Mutating an antibody Fv against a B12-binding domain-containing protein

The target is a B12-binding domain-containing protein from Desulfosporosinus: MSNYYEEISQNVITGQLDRVTQLTQQAIDAGNDPVEIINQGLILGMSVVGARFKSGQMFVPEVLMSARSMTAGMDMVKPLILSEDIPS

The starting Fv, numbered sequentially along each chain, is: VH: EVQLVQSGGDLVQPGGSLRLSCAVSGFTDSLSKDTWVRQAPGRGLEWVSLISEEGKAYYADSVKGRFTISRDNSKNTLYLQMNSLRVEDTAVYYCARWDVYIFVPDLSDYWGQGTLVTVSS VL: DIQMTQSPSALSASVGDRVTITCQASQDGLLFINWYQQKPGKAPKLLIYDTSILQTGVPSRFSGGGSGTDFTFTISSLQPEDIATYYCHQDYSAPWTFGQGTKVELK

Predicted complex (target, then binder):
């Protein structure tokens, strides 16, 4: 159970869009809090990417791949927040 | 609106030095990377250098050891210090910035107007 | 270093023609490329990034595609204002590199 967030973050960092969507669905199916999936998985992964870009370790193509992977996961989770009437 | 305004182009002799400046105005809430690109007369584009926000610099092999990229964040100005200039460094030099947007993934480029550097006896 | 080999170096076409330019990278991988347009005396202008995504405000007659090492740039119906030199570009790894350019002229 606790590995979903770390695995989501790692696959956002590496820009693995299909893996991010698979892991995000698995985290949903396992009953994880949608807000935690976003914050501890998706956004946390993207924050590592942002730091690497600022330090010069990553360039534009990789950053955009990670951003698209994060966005794909976000699109899966956002409807769950709205359907549960939880403020984002 | 982001705008890049260049200065510092000149005619110099081989072995001379020159510093190009690129003042950046405007604001973005984005990740950005600043670069120098040059174009010799009648030739194609050649990347020269880039600098990350935290100051990591990369150089084309043709200028490594002779050119230094830097940025003064208090003046929002990008520099290219060119030493040991050679005739083959003759070109129009452009500064450019790429802004990356994360939450609506997108990319914008901004270019200076170009400044001519001529290296000739 | 990743070399970008662009062809042709020049072409002539009539208004309304389909124009295709190719770009080959020296290394395989998750390489995404950009396409720039440059008119004489002007700075380059980004048209396409990440192989196929049009920059905001770029007409839909421009398109890009390809994967691996082989990339294409297409103008579906050439217009007089498209007369320019076009460059492919990789910014995946430093040193960043451009293709040699393709000059597009009217017949």
């Amino acid at each position: 159970m606790s590995n979903y967030y770390e695995e989501i973050s790692q696959n956002v960092i590496t820009g693995q869009l299909d893996r991010v969507t698979q892991l995000t669905q698995q985290a949903i199916d396992a009953g994880n809090d949608p807000v935690e999936i976003i914050n501890q998985g998706l956004i946390l992964g993207m924050s590592v990417v942002g730091a690497r870009f600022k330090s010069g370790q990553m360039f534009v193509p990789e950053v955009l791949m990670s951003a698209r992977s994060m966005t794909a996961g976000m699109d899966m989770v956002k409807p769950l927040i709205l359907s549960e009437d939880i403020p984002s | 609106e982001v705008q890049l305004v260049q200065s510092g182009g000149d005619l110099v002799q081989p072995g001379g030095s020159l510093r190009l400046s690129c003042a950046v105005s405007g604001f973005t809430d984005s990740l950005s990377k600043d670069t120098w690109v040059r174009q010799a007369p009648g030739r194609g584009l050649e990347w020269v250098s880039l600098i990350s926000e935290e100051g990591k610099a990369y150089y084309a092999d043709s200028v490594k050891g002779r050119f230094t990229i830097s940025r003064d964040n208090s003046k929002n100005t990008l520099y290219l210090q060119m030493n040991s200039l050679r005739v083959e460094d003759t070109a129009v030099y452009y500064c450019a910035r790429w802004d990356v947007y994360i939450f609506v993934p997108d990319l914008s480029d901004y270019w200076g107007q170009g400044t001519l550097v001529t290296v000739s006896s | 270093d990743i070399q970008m080999t662009q062809s042709p170096s020049a072409l002539s076409a009539s208004v309304g023609d389909r124009v295709t330019i190719t770009c080959q990278a020296s290394q395989d991988g998750l390489l995404f490329i950009n396409w720039y347009q440059q008119k004489p005396g002007k700075a380059p202008k980004l048209l396409i990034y990440d192989t196929s995504i049009l920059q905001t405000g770029v007409p839909s007659r421009f398109s890009g595609g390809g994967s691996g090492t082989d990339f294409t740039f297409t103008i579906s119906s050439l217009q007089p204002e498209d007369i320019a030199t076009y460059y492919c570009h990789q910014d995946y790894s430093a040193p960043w590199t451009f293709g040699q350019g393709t000059k597009v002229e009217l017949k």

All structures and binding effects here come from computation rather than measurement.

1. Problem: VH Ser32 grazes target Phe53, VH Trp98 has no lasting target contact, and VH Pro105 in CDR-H3 rests on target Ala67 and Arg68. What would you anticipate from VH S32T+W98F+P105V? Solution: A predicted improvement in binding, so this mutant becomes the incumbent, the base for further mutations. The mutated positions keep their contacts, while VH Lys33 shifts from target Phe59 to Val60 and VH Glu53 loses a backbone hydrogen bond to target Lys54. None of this clearly explains the gain.

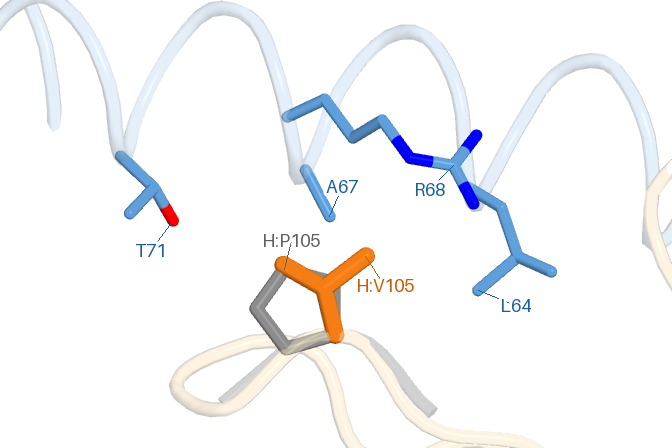
VH P105V beside target Leu64, Ala67, Arg68 and Thr71, with the old side chain gray, the new one orange and the target blue. Throughout, dashed lines are the polar contacts of just the one model drawn; the text follows the consensus of the predictions, so the two can differ.

2. Problem: VH Tyr58 hydrogen-bonds to the backbone of target Gly56 and lies against Phe59, while VL Tyr92 touches target Pro61 and Glu62. How does VH Y58H + VL Y92F look for binding? Solution: Poor; predicted binding deteriorates sharply. No reliable complex emerges. The shorter histidine may miss Gly56, though either mutation could be responsible.

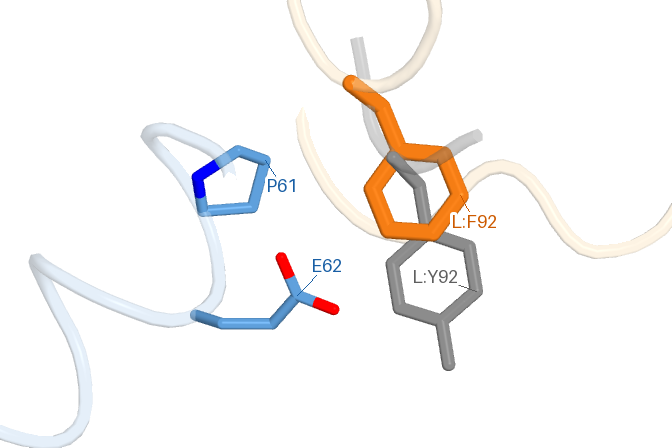
VL Y92F beside target Pro61 and Glu62.

3. Problem: VH Thr32 brushes target Phe53, VH Ser52 hydrogen-bonds to the backbone of target Lys54, and VL Asp91 meets target Pro61. Is VH T32R+S52D + VL D91I neutral for binding? Solution: No, it is predicted to be very detrimental, and the Fv's placement becomes uncertain. One possible cause is that aspartate cannot donate a hydrogen bond as serine's hydroxyl does.

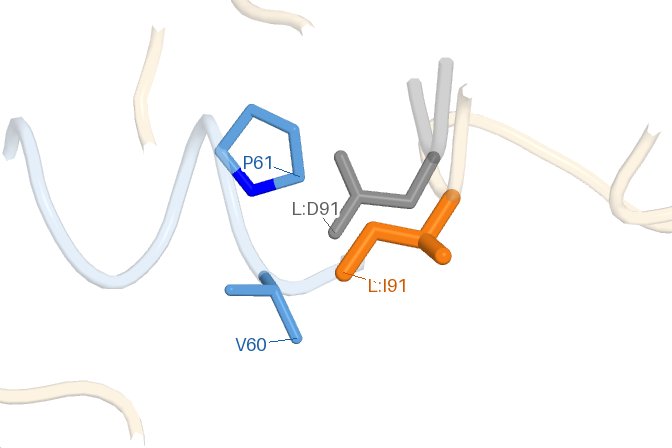
VL D91I beside target Val60 and Pro61.

4. Problem: VH Leu107 in CDR-H3 sits against target Val60. If you try VH L107S, what do you expect? Solution: A steep decline in predicted binding, with no dependable binding geometry. Small, polar serine probably cannot replace leucine's hydrophobic contact.

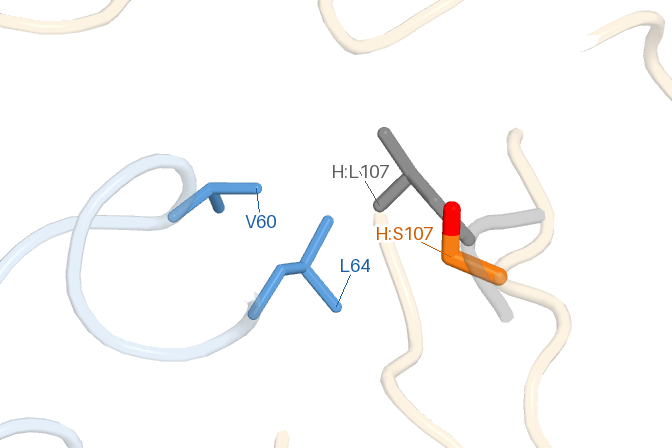
VH L107S overlaid on the earlier design's pose, near target Val60 and Leu64.

5. Problem: VH Val105 contacts target Ala67 and Arg68. How does VH V105L look? Solution: Poor; modelled binding is much weaker. Leucine touches the same residues and VH Glu53 regains its bond to target Lys54, so the contacts do not explain the loss. This spot on the helix may prefer a more compact side chain.

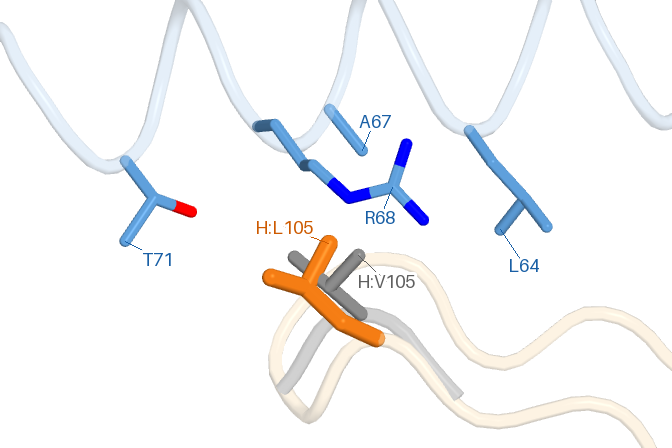
VH V105L beside target Leu64, Ala67, Arg68 and Thr71.

6. Problem: VH Ser52 bonds to the backbone of target Lys54, VL Phe32 covers target Pro61 and Met65, and VL Asp50 forms a salt bridge with target Arg68. Is VH S52Q + VL F32L+D50E a neutral change? Solution: No, computed binding suffers greatly. VL Glu50 keeps the bridge and touches target Leu64, but VH Gln52 trades its hydrogen bond for contact with target Gly56, and VL Leu32 loses Pro61. These losses, with reduced packing at target Phe53 and Glu62, plausibly add up.

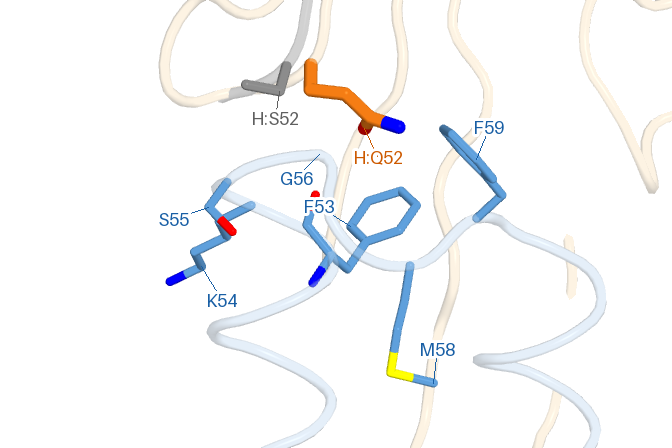
VH S52Q beside target Lys54, Ser55, Gly56 and Phe59.

7. Problem: VH Asp106 skims target Leu64, and VH Leu107 leans on target Val60. What outcome would you anticipate for VH D106F+L107G? Solution: A large predicted decline, leaving the bound arrangement unresolved. Glycine removes the leucine side chain and may loosen the loop, echoing mutant 4, although the phenylalanine could also contribute.

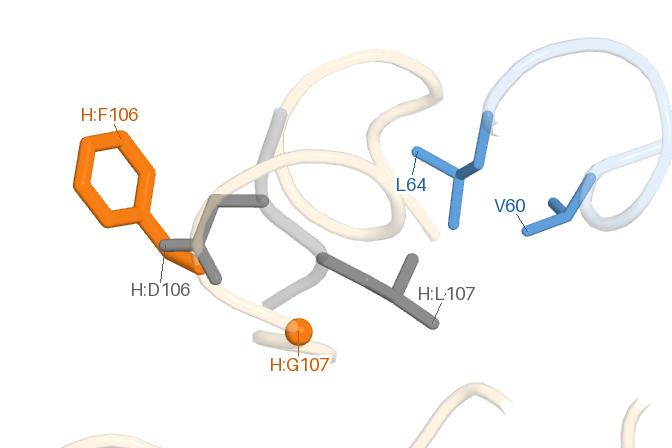
VH D106F+L107G overlaid on the earlier design's pose, near target Val60 and Leu64.

8. Problem: VL Trp96 in CDR-L3 presses against target Phe59. How does VL W96F look for binding? Solution: Promising: predicted binding improves greatly, making this the incumbent. VL Phe96 still meets Phe59, and its smaller ring perhaps fits more comfortably. The backbone bond between VH Glu53 and target Lys54 returns, but it also does in mutant 5, so it is an unlikely explanation alone.

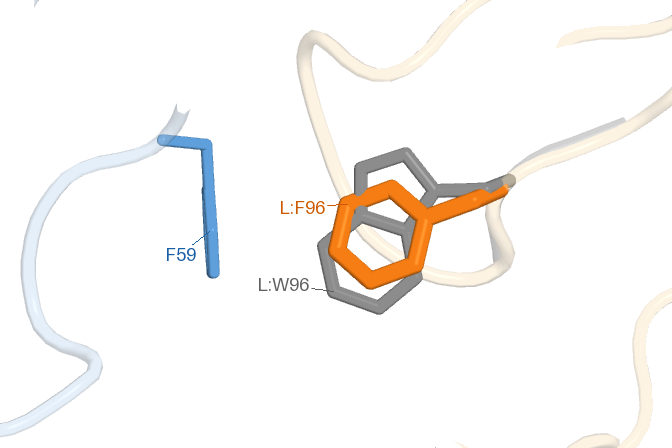
VL W96F beside target Phe59.

9. Problem: VH Thr32 grazes target Phe53, VH Ile102 touches target Met46, and VL Asp50 contacts target Leu64 and pairs with Arg68. Is VH T32S+I102A + VL D50Y neutral? Solution: No, it is strongly detrimental in the prediction, which yields no trustworthy complex. Tyrosine cannot form the salt bridge and alanine offers Met46 less hydrophobic surface; either may matter.

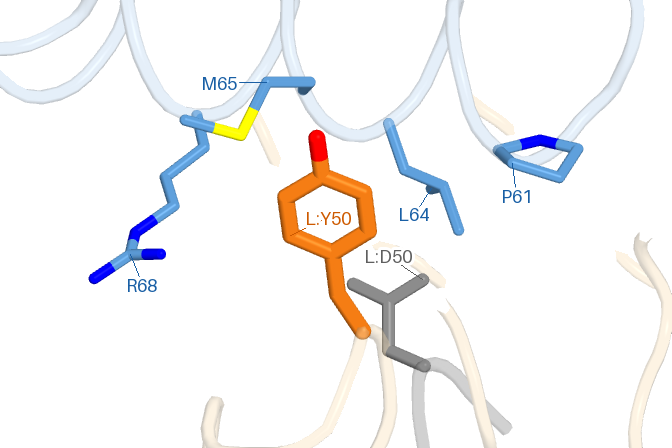
VL D50Y beside target Pro61, Leu64, Met65 and Arg68.

10. Problem: VH Lys56 meets target Gly56, VH Phe103 lies on target Met70, and VL Phe96 contacts target Phe59. What do you expect from VH K56R+F103L + VL F96W? Solution: A sharp decline in modelled binding. VH Arg56 and VL Trp96 keep those partners, but VH Leu103 only brushes target Met70 and Thr71. Undoing mutant 8 probably hurts, and the thinner packing may add to it.

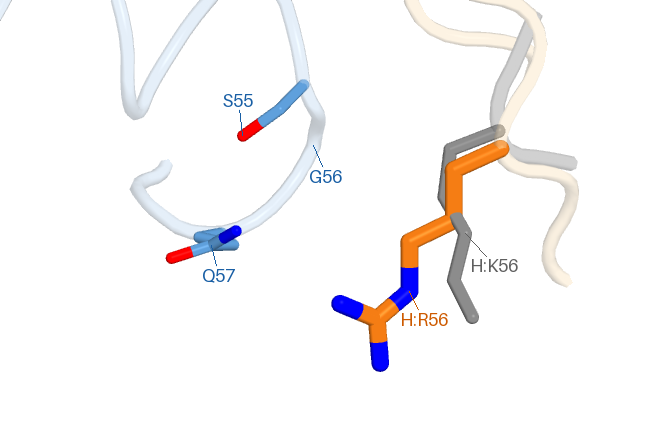
VH K56R beside target Ser55, Gly56 and Gln57.

11. Problem: VH Tyr58 bonds to target Gly56 and touches Phe59, while VH Val105 rests on target Ala67 and Arg68. How does VH Y58H+V105I look? Solution: Poor; predicted binding deteriorates. Both positions keep their packing, but the hydrogen bond disappears. VL Phe32 gains target Arg68, whereas VH Leu107 loses target Val60 and VL Tyr49 loses target Leu64. The missing bond or isoleucine's extra bulk could be the cause.

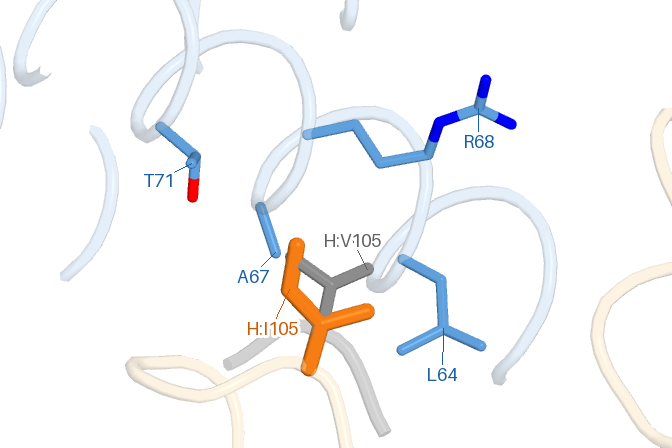
VH V105I beside target Leu64, Ala67, Arg68 and Thr71.

12. Problem: VH Thr32 in CDR-H1 scarcely reaches target Phe53, and VH Ile102 in CDR-H3 contacts target Met46. Is VH T32Y+I102V neutral as far as binding goes? Solution: No, it is predicted to be beneficial and becomes the incumbent. VH Tyr32 still only grazes Phe53, while VH Val102 touches target Ala67 as well as Met46. Valine may nestle better against the helices, though its effect cannot be separated from tyrosine's.

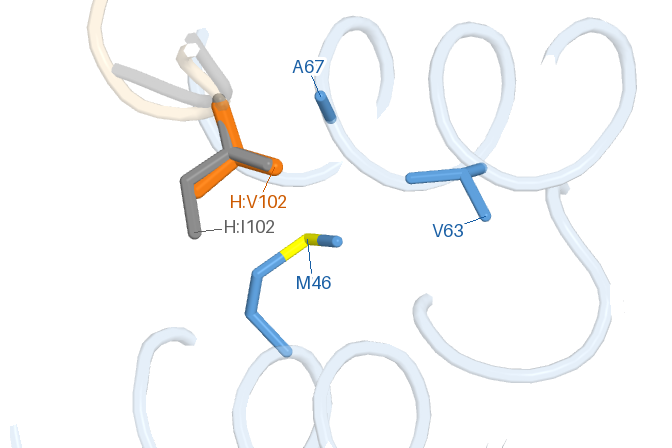
VH I102V beside target Met46, Val63 and Ala67.

13. Problem: VL Asp50 touches target Leu64 and bridges to Arg68, and VL Asp91 sits against target Pro61. If you try VL D50N+D91S, what would you anticipate? Solution: A large drop in computed binding. VL Asn50 keeps Leu64 and hydrogen-bonds to the Pro61 backbone but lacks the salt bridge, while VL Ser91 merely skims target Phe59 and Pro61. VL Leu31 and VH Val105 also shed contacts. The lost charge pairing is a likely contributor.

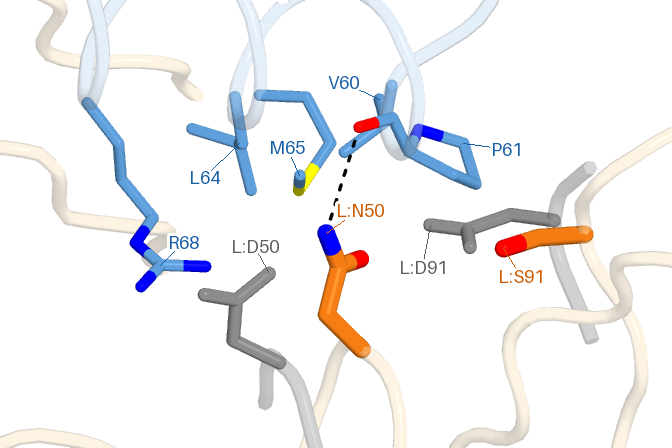
VL D50N+D91S beside target Pro61, Leu64 and Arg68.

14. Problem: In CDR-L3, VL Tyr92 lies against target Pro61 and Glu62, and VL Ala94 has no consistent contact in the incumbent. How does VL Y92R+A94P look? Solution: Unremarkable, with predicted binding about the same, so the incumbent stays. VL Arg92 keeps both contacts and adds a salt bridge to Glu62, VL Pro94 reaches target Phe59, and VL Leu31 gains target Met65. The cost of stripping water from the charges may offset these additions.

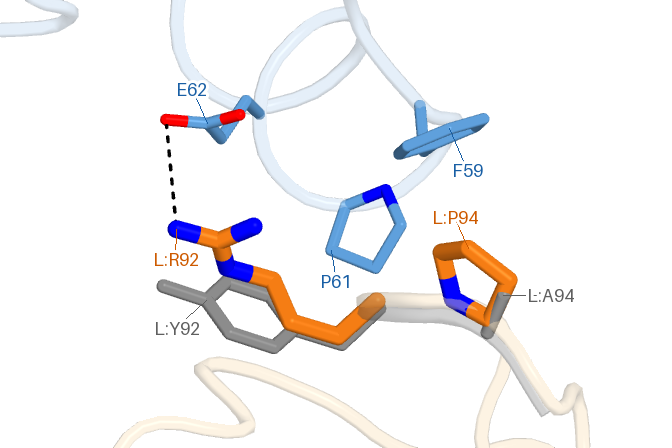
VL Y92R+A94P beside target Phe59, Pro61 and Glu62.

15. Problem: VH Ser52 hydrogen-bonds to the backbone of target Lys54, and VL Phe96 meets target Phe59. Is VH S52D + VL F96W a neutral change? Solution: No, it is expected to be highly detrimental, and no convincing complex forms in the model. Tryptophan is already disfavored here, and aspartate may compound that by placing a negative charge near a backbone carbonyl.

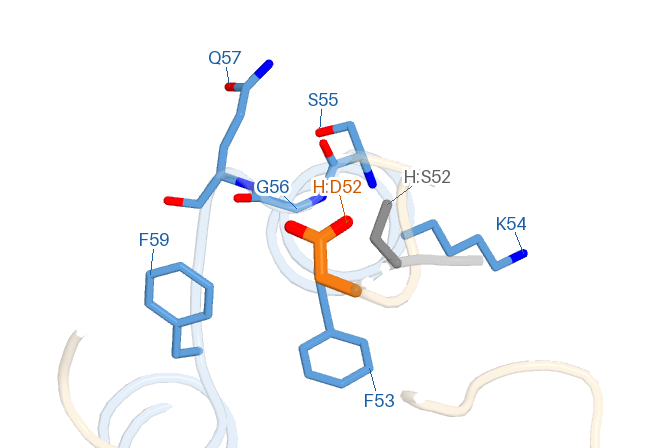
VH S52D overlaid on the earlier design's pose, near target Lys54, Ser55 and Gly56.

The best design overall is mutant 12, which carries VH S32Y+W98F+I102V+P105V + VL W96F relative to the start and is predicted to bind far better: VH: EVQLVQSGGDLVQPGGSLRLSCAVSGFTDSLYKDTWVRQAPGRGLEWVSLISEEGKAYYADSVKGRFTISRDNSKNTLYLQMNSLRVEDTAVYYCARFDVYVFVVDLSDYWGQGTLVTVSS VL: DIQMTQSPSALSASVGDRVTITCQASQDGLLFINWYQQKPGKAPKLLIYDTSILQTGVPSRFSGGGSGTDFTFTISSLQPEDIATYYCHQDYSAPFTFGQGTKVELK

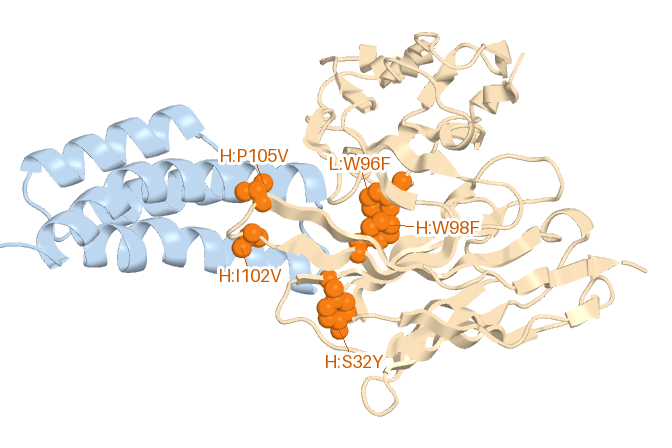
The final complex, with the target pale blue, the binder pale orange and side chains that differ from the start as orange spheres.

What does this target want from a binder? The predictions favor a hydrophobic CDR-H3 against its helices: compact VH Val102 and Val105 around target Met46, Leu64, Ala67 and Arg68, aromatic VH Phe103 on target Met70, and VH Leu107 on target Val60. At target Phe59, they prefer phenylalanine to tryptophan at VL 96. Single mutations support the choices at VH 105, VH 107 and VL 96; the others rest on combined changes.

Around this core, the predictions favor the hydroxyls of VH Ser52 and Tyr58 for the backbone of target Lys54 and Gly56, acidic VL Asp50 opposite target Arg68, and VL Phe32 and Asp91 against target Pro61. They argue against enlarging VH Val105, shrinking VH Leu107 to serine or glycine, or giving up those polar anchors. Extra contacts alone do not guarantee better predicted binding.